Q: A phenylalanine on a strand of the target, met by two binder helices at once, marks this site on the ribosome maturation factor RimM from Borreliella afzelii. The target sequence is: MFIKGVILSSYGVNGYARIKSISNNFCDFINLKNNKVLLKKSNGFAIEVKVIDVNIKSNSLFLKFEGIDAPESVKPLIGFELWVDDSLASSLKEGEYYLGKLIGYTIVNDNRKLGEVVAFFEYLNNVFLEVKVGIKFFFIPFLSIYIGNIDAREKTIELKVLDLLR
The starting design, a 72-residue minibinder, is: QEVVSLTDESEEKLDVVHLIVLLMQRMRRRKGRRADDEEEELISRLSKFLSSEEIEELIKEVRKRMKRRDDQ

Co-folded model of the target and the binder:
């Protein structure tokens, strides 16, 4: 989970909350609609709530949470941090990746570095990663049978089937 | 920014993807007349699933990428 915003104030009469975006990007919040988020206070108190509306007006961001329907219910939440699951980062759904960002990732197996992604190409709705291993180049289909864990923080891609590198 | 999904595929599609990978591997390691025979066999197997135009486009793209890598 990561911090995405902070509740700044109550807005309107129906329980909308004005949100500070940590990244200063408001459009990144649109994918939160119909998803659960964590509202967290510095003392460790936290509640899980569902976002039911995201509204961007002029230069302000507003969220509506299920069950928080009045200003009186929003006011105690002012200053709470809005935390989201890593799967909600950058509008990507679970199992989705920005293809161009995978270039430069390290191919690993059993914690051993095998090579590096240098390019990709698409053919008949299949994506293939081109990887450099020493002086040789190989293609790896972007499918779960061949590819395991992808770690954006460490920039690694687990390869399940080593026979592709022969 | 192109977004892609890491998903499972049907067994039939996986067979086609596997044949594509084998063909690309043989094209990269191709040396001599034995390699040509193996390549022709893989193309024949692929022709049950892909048109000759689709196979030609694959071969063209792989050759283009091999040339770029040799030039580095």
């Amino acid at each position: 989970m990561f911090i995405k915003g902070v509740i700044l104030s109550s807005y309107g009469v129906n329980g909308y909350a004005r949100i500070k975006s940590i990244s200063n990007n408001f459009c990144d919040f649109i994918n939160l609609k119909n998803n659960k988020v964590l509202l967290k206070k510095s003392n460790g108190f936290a509640i899980e709530v569902k976002v039911i509306d995201v509204n961007i007006k002029s230069n302000s961001l507003f969220l509506k949470f299920e069950g928080i329907d009045a200003p009186e219910s929003v006011k105690p939440l002012i200053g709470f941090e809005l935390w989201v699951d890593d799967s909600l980062a950058s509008s990507l759904k679970e199992g989705e990746y920005y293809l161009g960002k995978l270039i430069g990732y390290t191919i690993v197996n059993d914690n051993r570095k095998l090579g590096e992604v240098v390019a990709f190409f698409e053919y008949l709705n299949n994506v293939f990663l081109e990887v450099k291993v020493g002086i040789k180049f190989f293609f790896i289909p972007f499918l779960s049978i061949y590819i395991g864990n992808i770690d954006a923080r460490e920039k690694t891609i687990e390869l399940k089937v080593l026979d592709l590198l022969r | 920014q192109e977004v892609v999904s890491l998903t499972d595929e049907s067994e039939e599609k996986l067979d086609v993807v596997h044949l594509i990978v084998l063909l690309m591997q043989r094209m990269r390691r191709r040396k001599g007349r034995r390699a040509d025979d193996e390549e022709e066999e893989l193309i024949s197997r692929l022709s049950k699933f892909l048109s000759s135009e689709e196979i030609e486009e694959l071969i063209k793209e792989v050759r283009k990428r091999m040339k770029r890598r040799d030039d580095q």
How do they fit together?

A: All structures and outcomes here are computed predictions, untested by experiment. That residue is the target's Phe139, part of an aromatic surface with Phe121, Tyr123, Phe128 and Phe137. The binder's first and third helices cover this surface, while a short strand near its N-terminus pairs with the target's backbone at Tyr97. Each mutant is compared with the baseline, the best design so far.

Q: Would ordering T7S be expected to give me a better binder?

A: No, an equivalent one. The binder's Thr7, in the loop after its strand, hydrogen bonds through its backbone to the target's Ser144. Serine keeps that bonding, so the threonine methyl group seems dispensable.

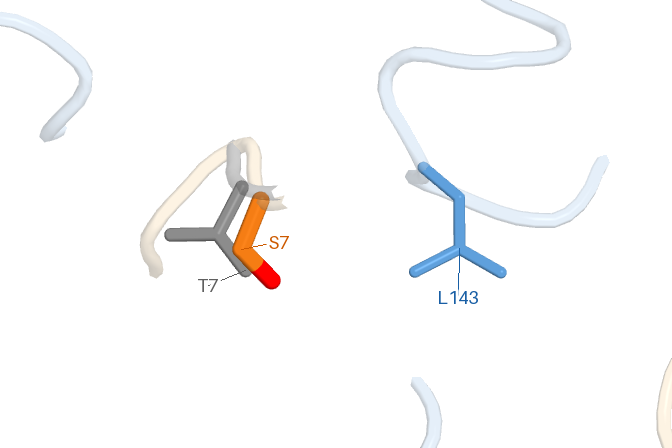
T7S beside the target's Leu143, with the old side chain gray, the new one orange and target residues blue. The close-ups each come from a single predicted structure, whose polar contacts are dashed; the text goes by what most predictions agree on, which may be fewer bonds.

Q: Summarise the predicted binding consequence of R28M.

A: Enhanced binding. Arg28, in the binder's first helix, forms a salt bridge with the target's Glu130, hydrogen bonds to the Phe137 backbone and lies against Phe137 and Phe139. Methionine gives up the polar links and keeps both rings. A flexible nonpolar chain plausibly suits this aromatic patch better than a charge that must shed water, especially as the binder's Arg65 and Arg69 already pair with Glu130. R28M joins the baseline.

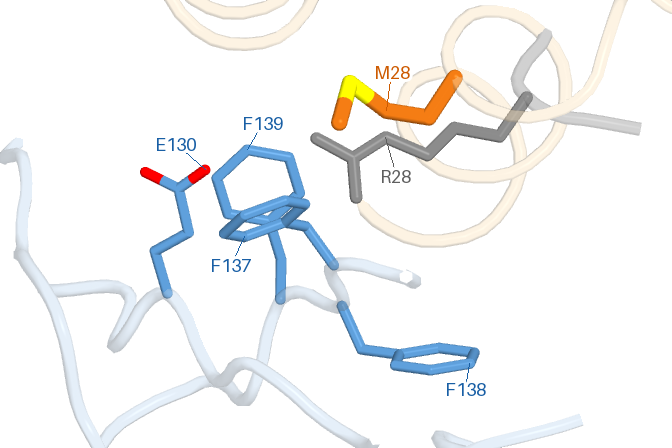
R28M with the target's Glu130, Phe137, Phe138 and Phe139.

Q: Is R29Q a predicted upgrade?

A: No, more of a sidegrade. Arg29, next along the binder's helix, hydrogen bonds to the backbone of the target's Arg166. Glutamine only grazes Arg166 and Phe138, which suggests that this bond at the target's C-terminus is worth little. Arg29 stays.

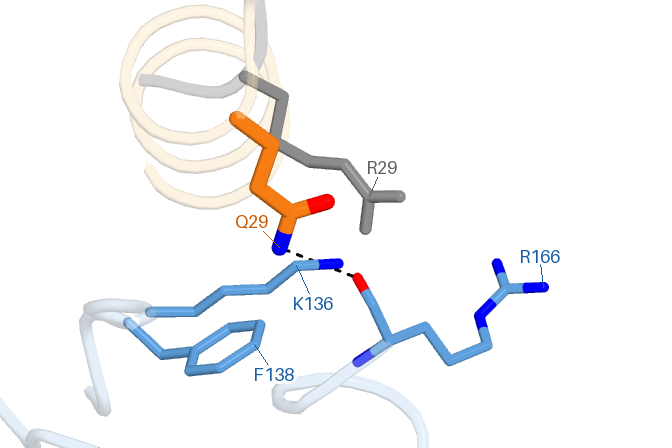
R29Q with the target's Lys136, Phe138 and Arg166.

Q: State how T7S alters the modelled interaction now that Met28 is present.

A: It leaves the interaction unaltered. The binder's Ser7 loses one link to the target's Ser144 but retains the backbone-to-backbone hydrogen bond, which needs no particular side chain. Thr7 stays.

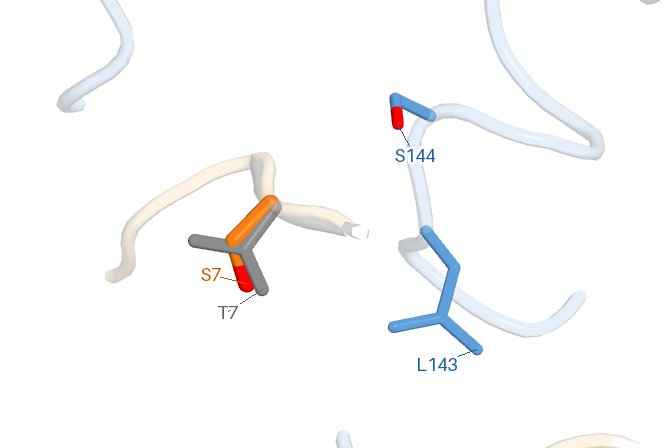
T7S with the target's Leu143 and Ser144.

Q: Is it true that Q1S would leave predicted binding unaffected?

A: Yes, essentially unaffected. In the current baseline, the binder's N-terminal Gln1 rests against the target's Cys27, whereas serine just brushes Tyr98. Chain ends are often mobile, so neither contact is likely to be an anchor. Gln1 stays.

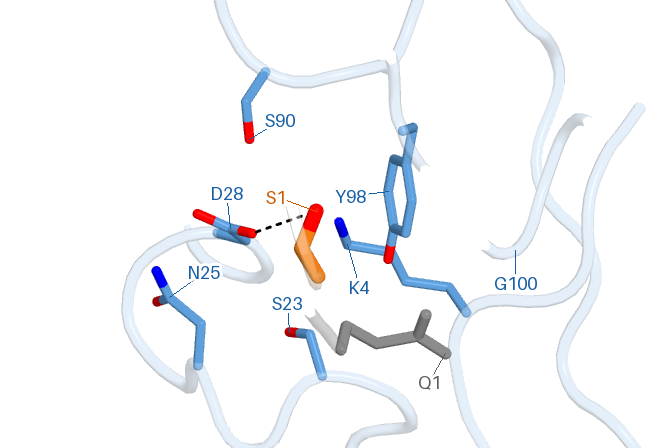
Q1S amid target residues including Ser23, Asn25 and Tyr98.

Q: Would E54Q give me a better binder, going by the predictions?

A: No, an equivalent one. Glu54, in the binder's third helix, hydrogen bonds through its backbone to the target's Tyr123 and leans on Leu124. Glutamine, similar in shape, does both, and the binder's Glu57 also comes against Tyr123. The charge appears unimportant, and the baseline stands.

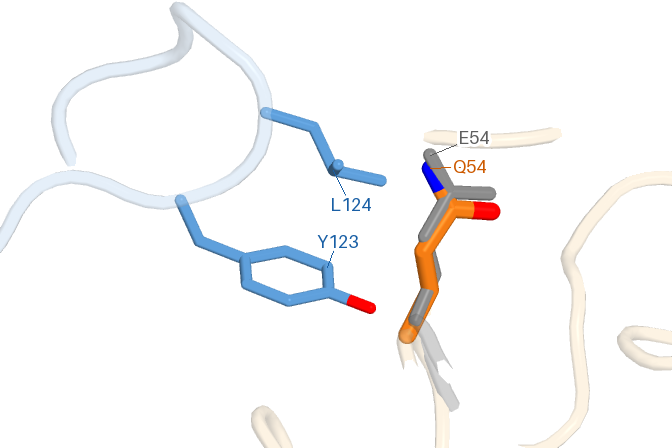
E54Q with the target's Tyr123 and Leu124.

Q: What is the predicted binding consequence of I20Y?

A: Greatly reduced binding. Ile20, in the binder's first helix, nestles against the target's Tyr123 and Phe128. Tyrosine touches the same pair, while the binder's Val17 loses the target's Leu143. These contacts hardly explain so large a drop, but a rigid, bulky ring with a hydroxyl may fit poorly here and disturb the seating of the helix. Ile20 stays.

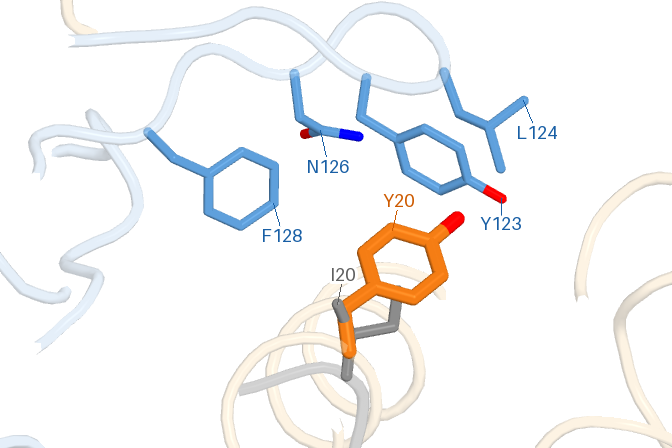
I20Y with the target's Tyr123, Leu124, Asn126 and Phe128.

Q: Does E9M come out as an upgrade?

A: No, a predicted sidegrade. Glu9, in the loop before the binder's first helix, lies against the target's Leu143, and so does methionine. The binder's Val17 trades Leu143 for Phe128. A more hydrophobic residue seems to earn nothing at this spot, so Glu9 stays.

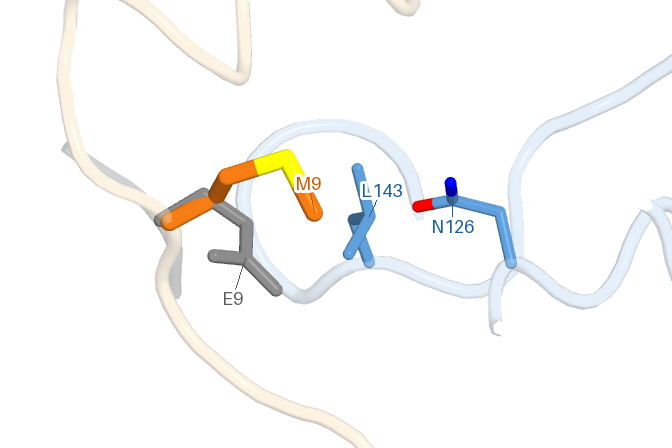
E9M with the target's Asn126 and Leu143.

Q: How does S5K alter the computed interaction?

A: It leaves it unaltered. Ser5, on the binder's strand, skims the target's Gly95, Glu96 and Phe142. Lysine reaches along Glu96 but forms no salt bridge despite the opposite charge. The strand's grip probably comes from the binder's neighbouring Val4 and Leu6. Ser5 stays.

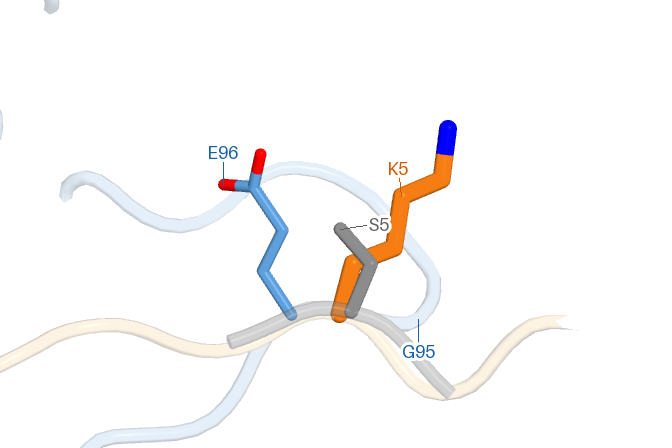
S5K with the target's Gly95 and Glu96.

Q: Is it true that Q1N makes no difference to expected binding?

A: Yes, essentially none. Like serine, asparagine at the binder's tip gives up the target's Cys27 and makes only glancing contact with Tyr98. That again suggests a loosely held terminus, and the baseline is unchanged.

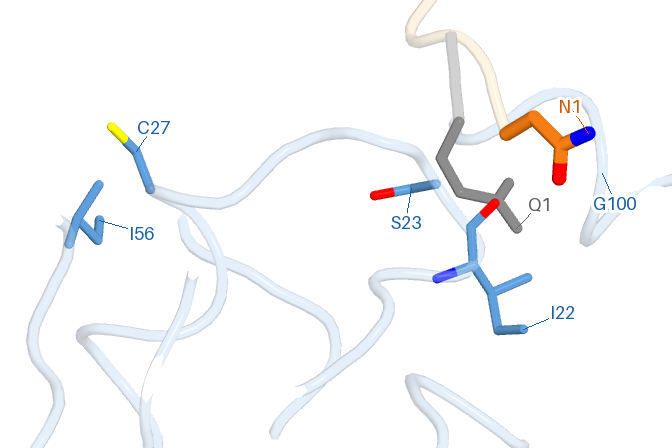
Q1N amid target residues including Ile22, Ser23 and Cys27.

Q: If I order T7V, should I expect a better binder?

A: No, an equivalent one. Valine replaces the hydroxyl of the binder's Thr7 with a methyl group, yet the backbone bonding to the target's Ser144 persists. With serine also tolerated, this position seems to work through its main chain. Thr7 stays.

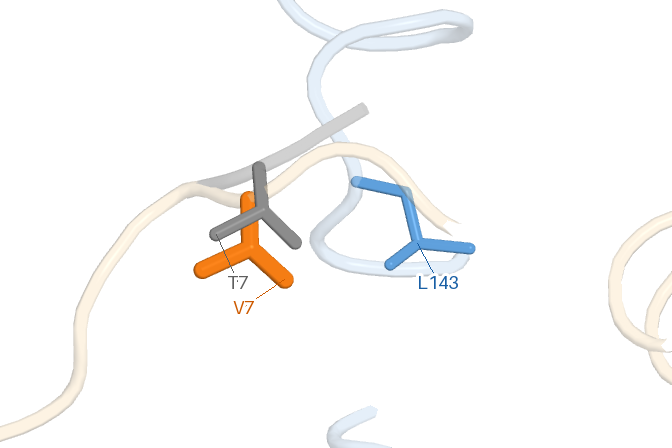
T7V beside the target's Leu143.

Q: Summarise what L58I does to predicted binding.

A: It reduces binding. Leu58, in the binder's third helix, sits against the target's Tyr123. Isoleucine does too, and the binder's Val17 picks up Phe128, so the contacts offer no explanation. Isoleucine branches closer to the backbone, which may suit the helix or the fit against the ring less well. Leu58 stays.

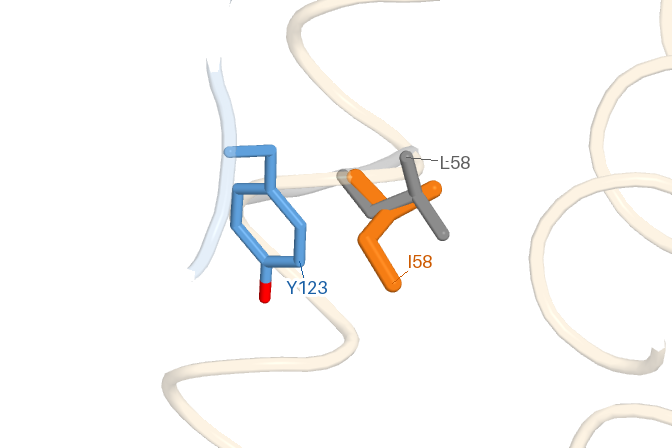
L58I beside the target's Tyr123, with the old binder overlaid on the new pose.

Q: Is E9S an upgrade in the predictions?

A: No, another sidegrade. Shortening the binder's Glu9 to serine leaves the target's Leu143 almost untouched. Since glutamate, methionine and serine fare alike, this contact looks incidental. Glu9 stays.

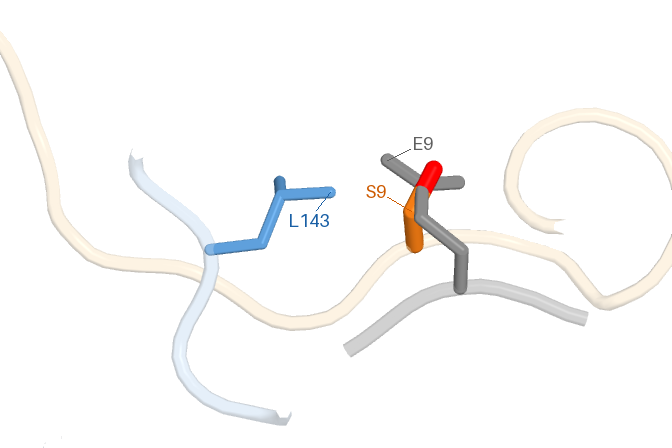
E9S beside the target's Leu143.

Q: State how Q25L alters the predicted interaction.

A: The interaction is diminished. Gln25, in the binder's first helix, hydrogen bonds to the backbone of the target's Leu164. Leucine cannot, and settles against Phe138 instead. The new nonpolar contact apparently fails to make up for leaving that backbone group without its partner. The mutation is dropped.

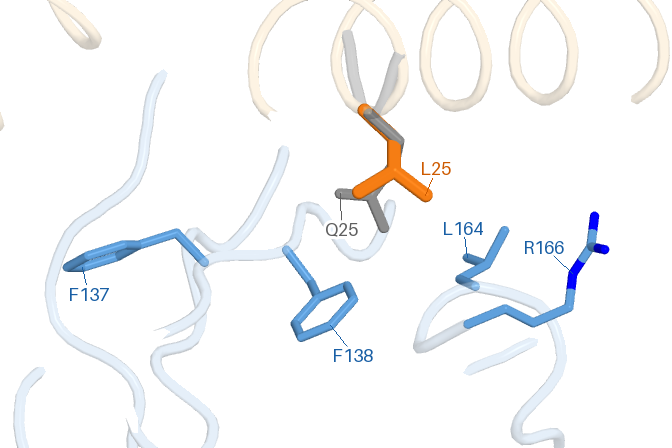
Q25L with the target's Phe137, Phe138, Leu164 and Arg166, the old binder overlaid on the new pose.

Q: Is it true that Q25N would leave modelled binding unaffected?

A: No, it would rise. Asparagine keeps glutamine's hydrogen bond to the target's Leu164 backbone, adds one to the Phe139 backbone, and fits against Phe138 and Phe139. Elsewhere on the binder's helix, Val17 gains the target's Phe128, Val21 gains Phe139, and His18 hydrogen bonds to Tyr146. The shorter amide may let the helix sit closer while still satisfying the target's backbone, as leucine cannot. Q25N joins R28M in the baseline.

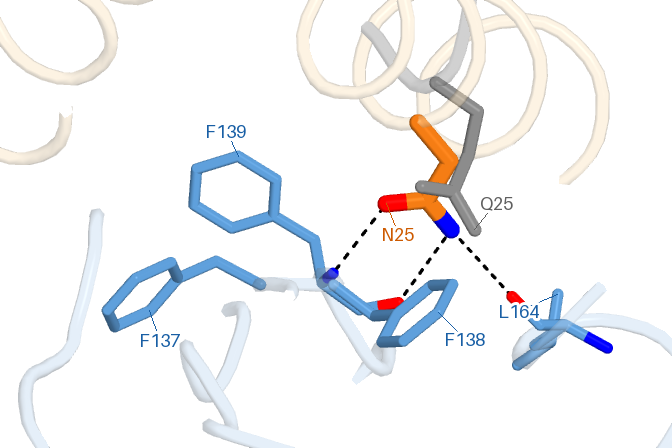
Q25N with the target's Phe137, Phe138, Phe139 and Leu164.

Q: Would ordering I20M be expected to improve on that?

A: No, it gives an equivalent binder. Methionine keeps Ile20's contact with the target's Phe128 but lets go of Tyr123, which the binder's Glu57 now touches and hydrogen bonds to. A flexible chain can presumably adapt to this space where tyrosine's ring cannot. Ile20 stays.

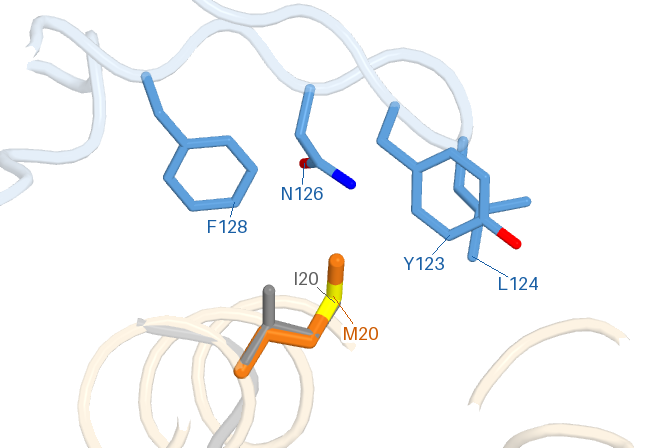
I20M with the target's Tyr123, Leu124, Asn126 and Phe128.

Q: Which design is best overall?

A: Q25N/R28M, which is predicted to be far better than the start and has a confidently modelled interface. Its sequence is: QEVVSLTDESEEKLDVVHLIVLLMNRMMRRKGRRADDEEEELISRLSKFLSSEEIEELIKEVRKRMKRRDDQ

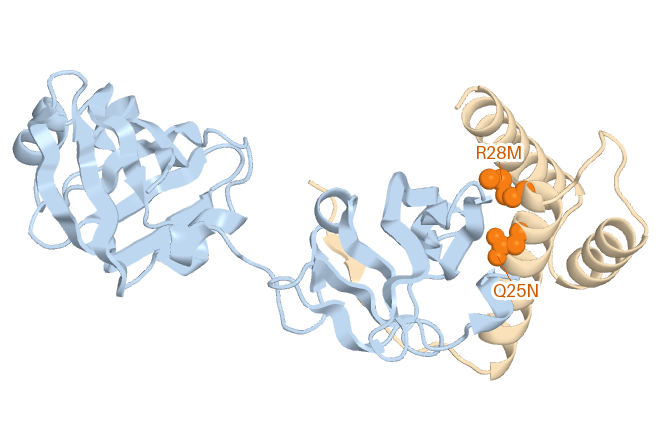
The whole final complex, target pale blue and binder pale orange, with the Q25N and R28M side chains as orange spheres.

Q: What does this target want from a binder?

A: The predictions favor nonpolar side chains over its aromatic surface, with hydrogen bonds where its backbone is available. On the binder, that means methionine over arginine at 28, against the target's Phe137 and Phe139, and a short amide at 25, reaching the backbones of Phe139 and Leu164. Position 20 takes isoleucine or methionine against Phe128, and 58 prefers leucine against Tyr123.

Other contacts persist in the models but are untested by mutation. The binder's Val4 and Leu6 hold the strand region, Val17, Val21 and Met24 line the first helix, and Arg65 and Arg69 pair with the target's Glu130. Binder positions 1, 5, 7, 9, 29 and 54 tolerate the substitutions tried, with no predicted gain.

The predictions argue against tyrosine at 20, isoleucine at 58 and leucine at 25. Hydrophobicity alone is not enough for this surface: they favor side chains that fit between its rings and keep its backbone hydrogen bonded.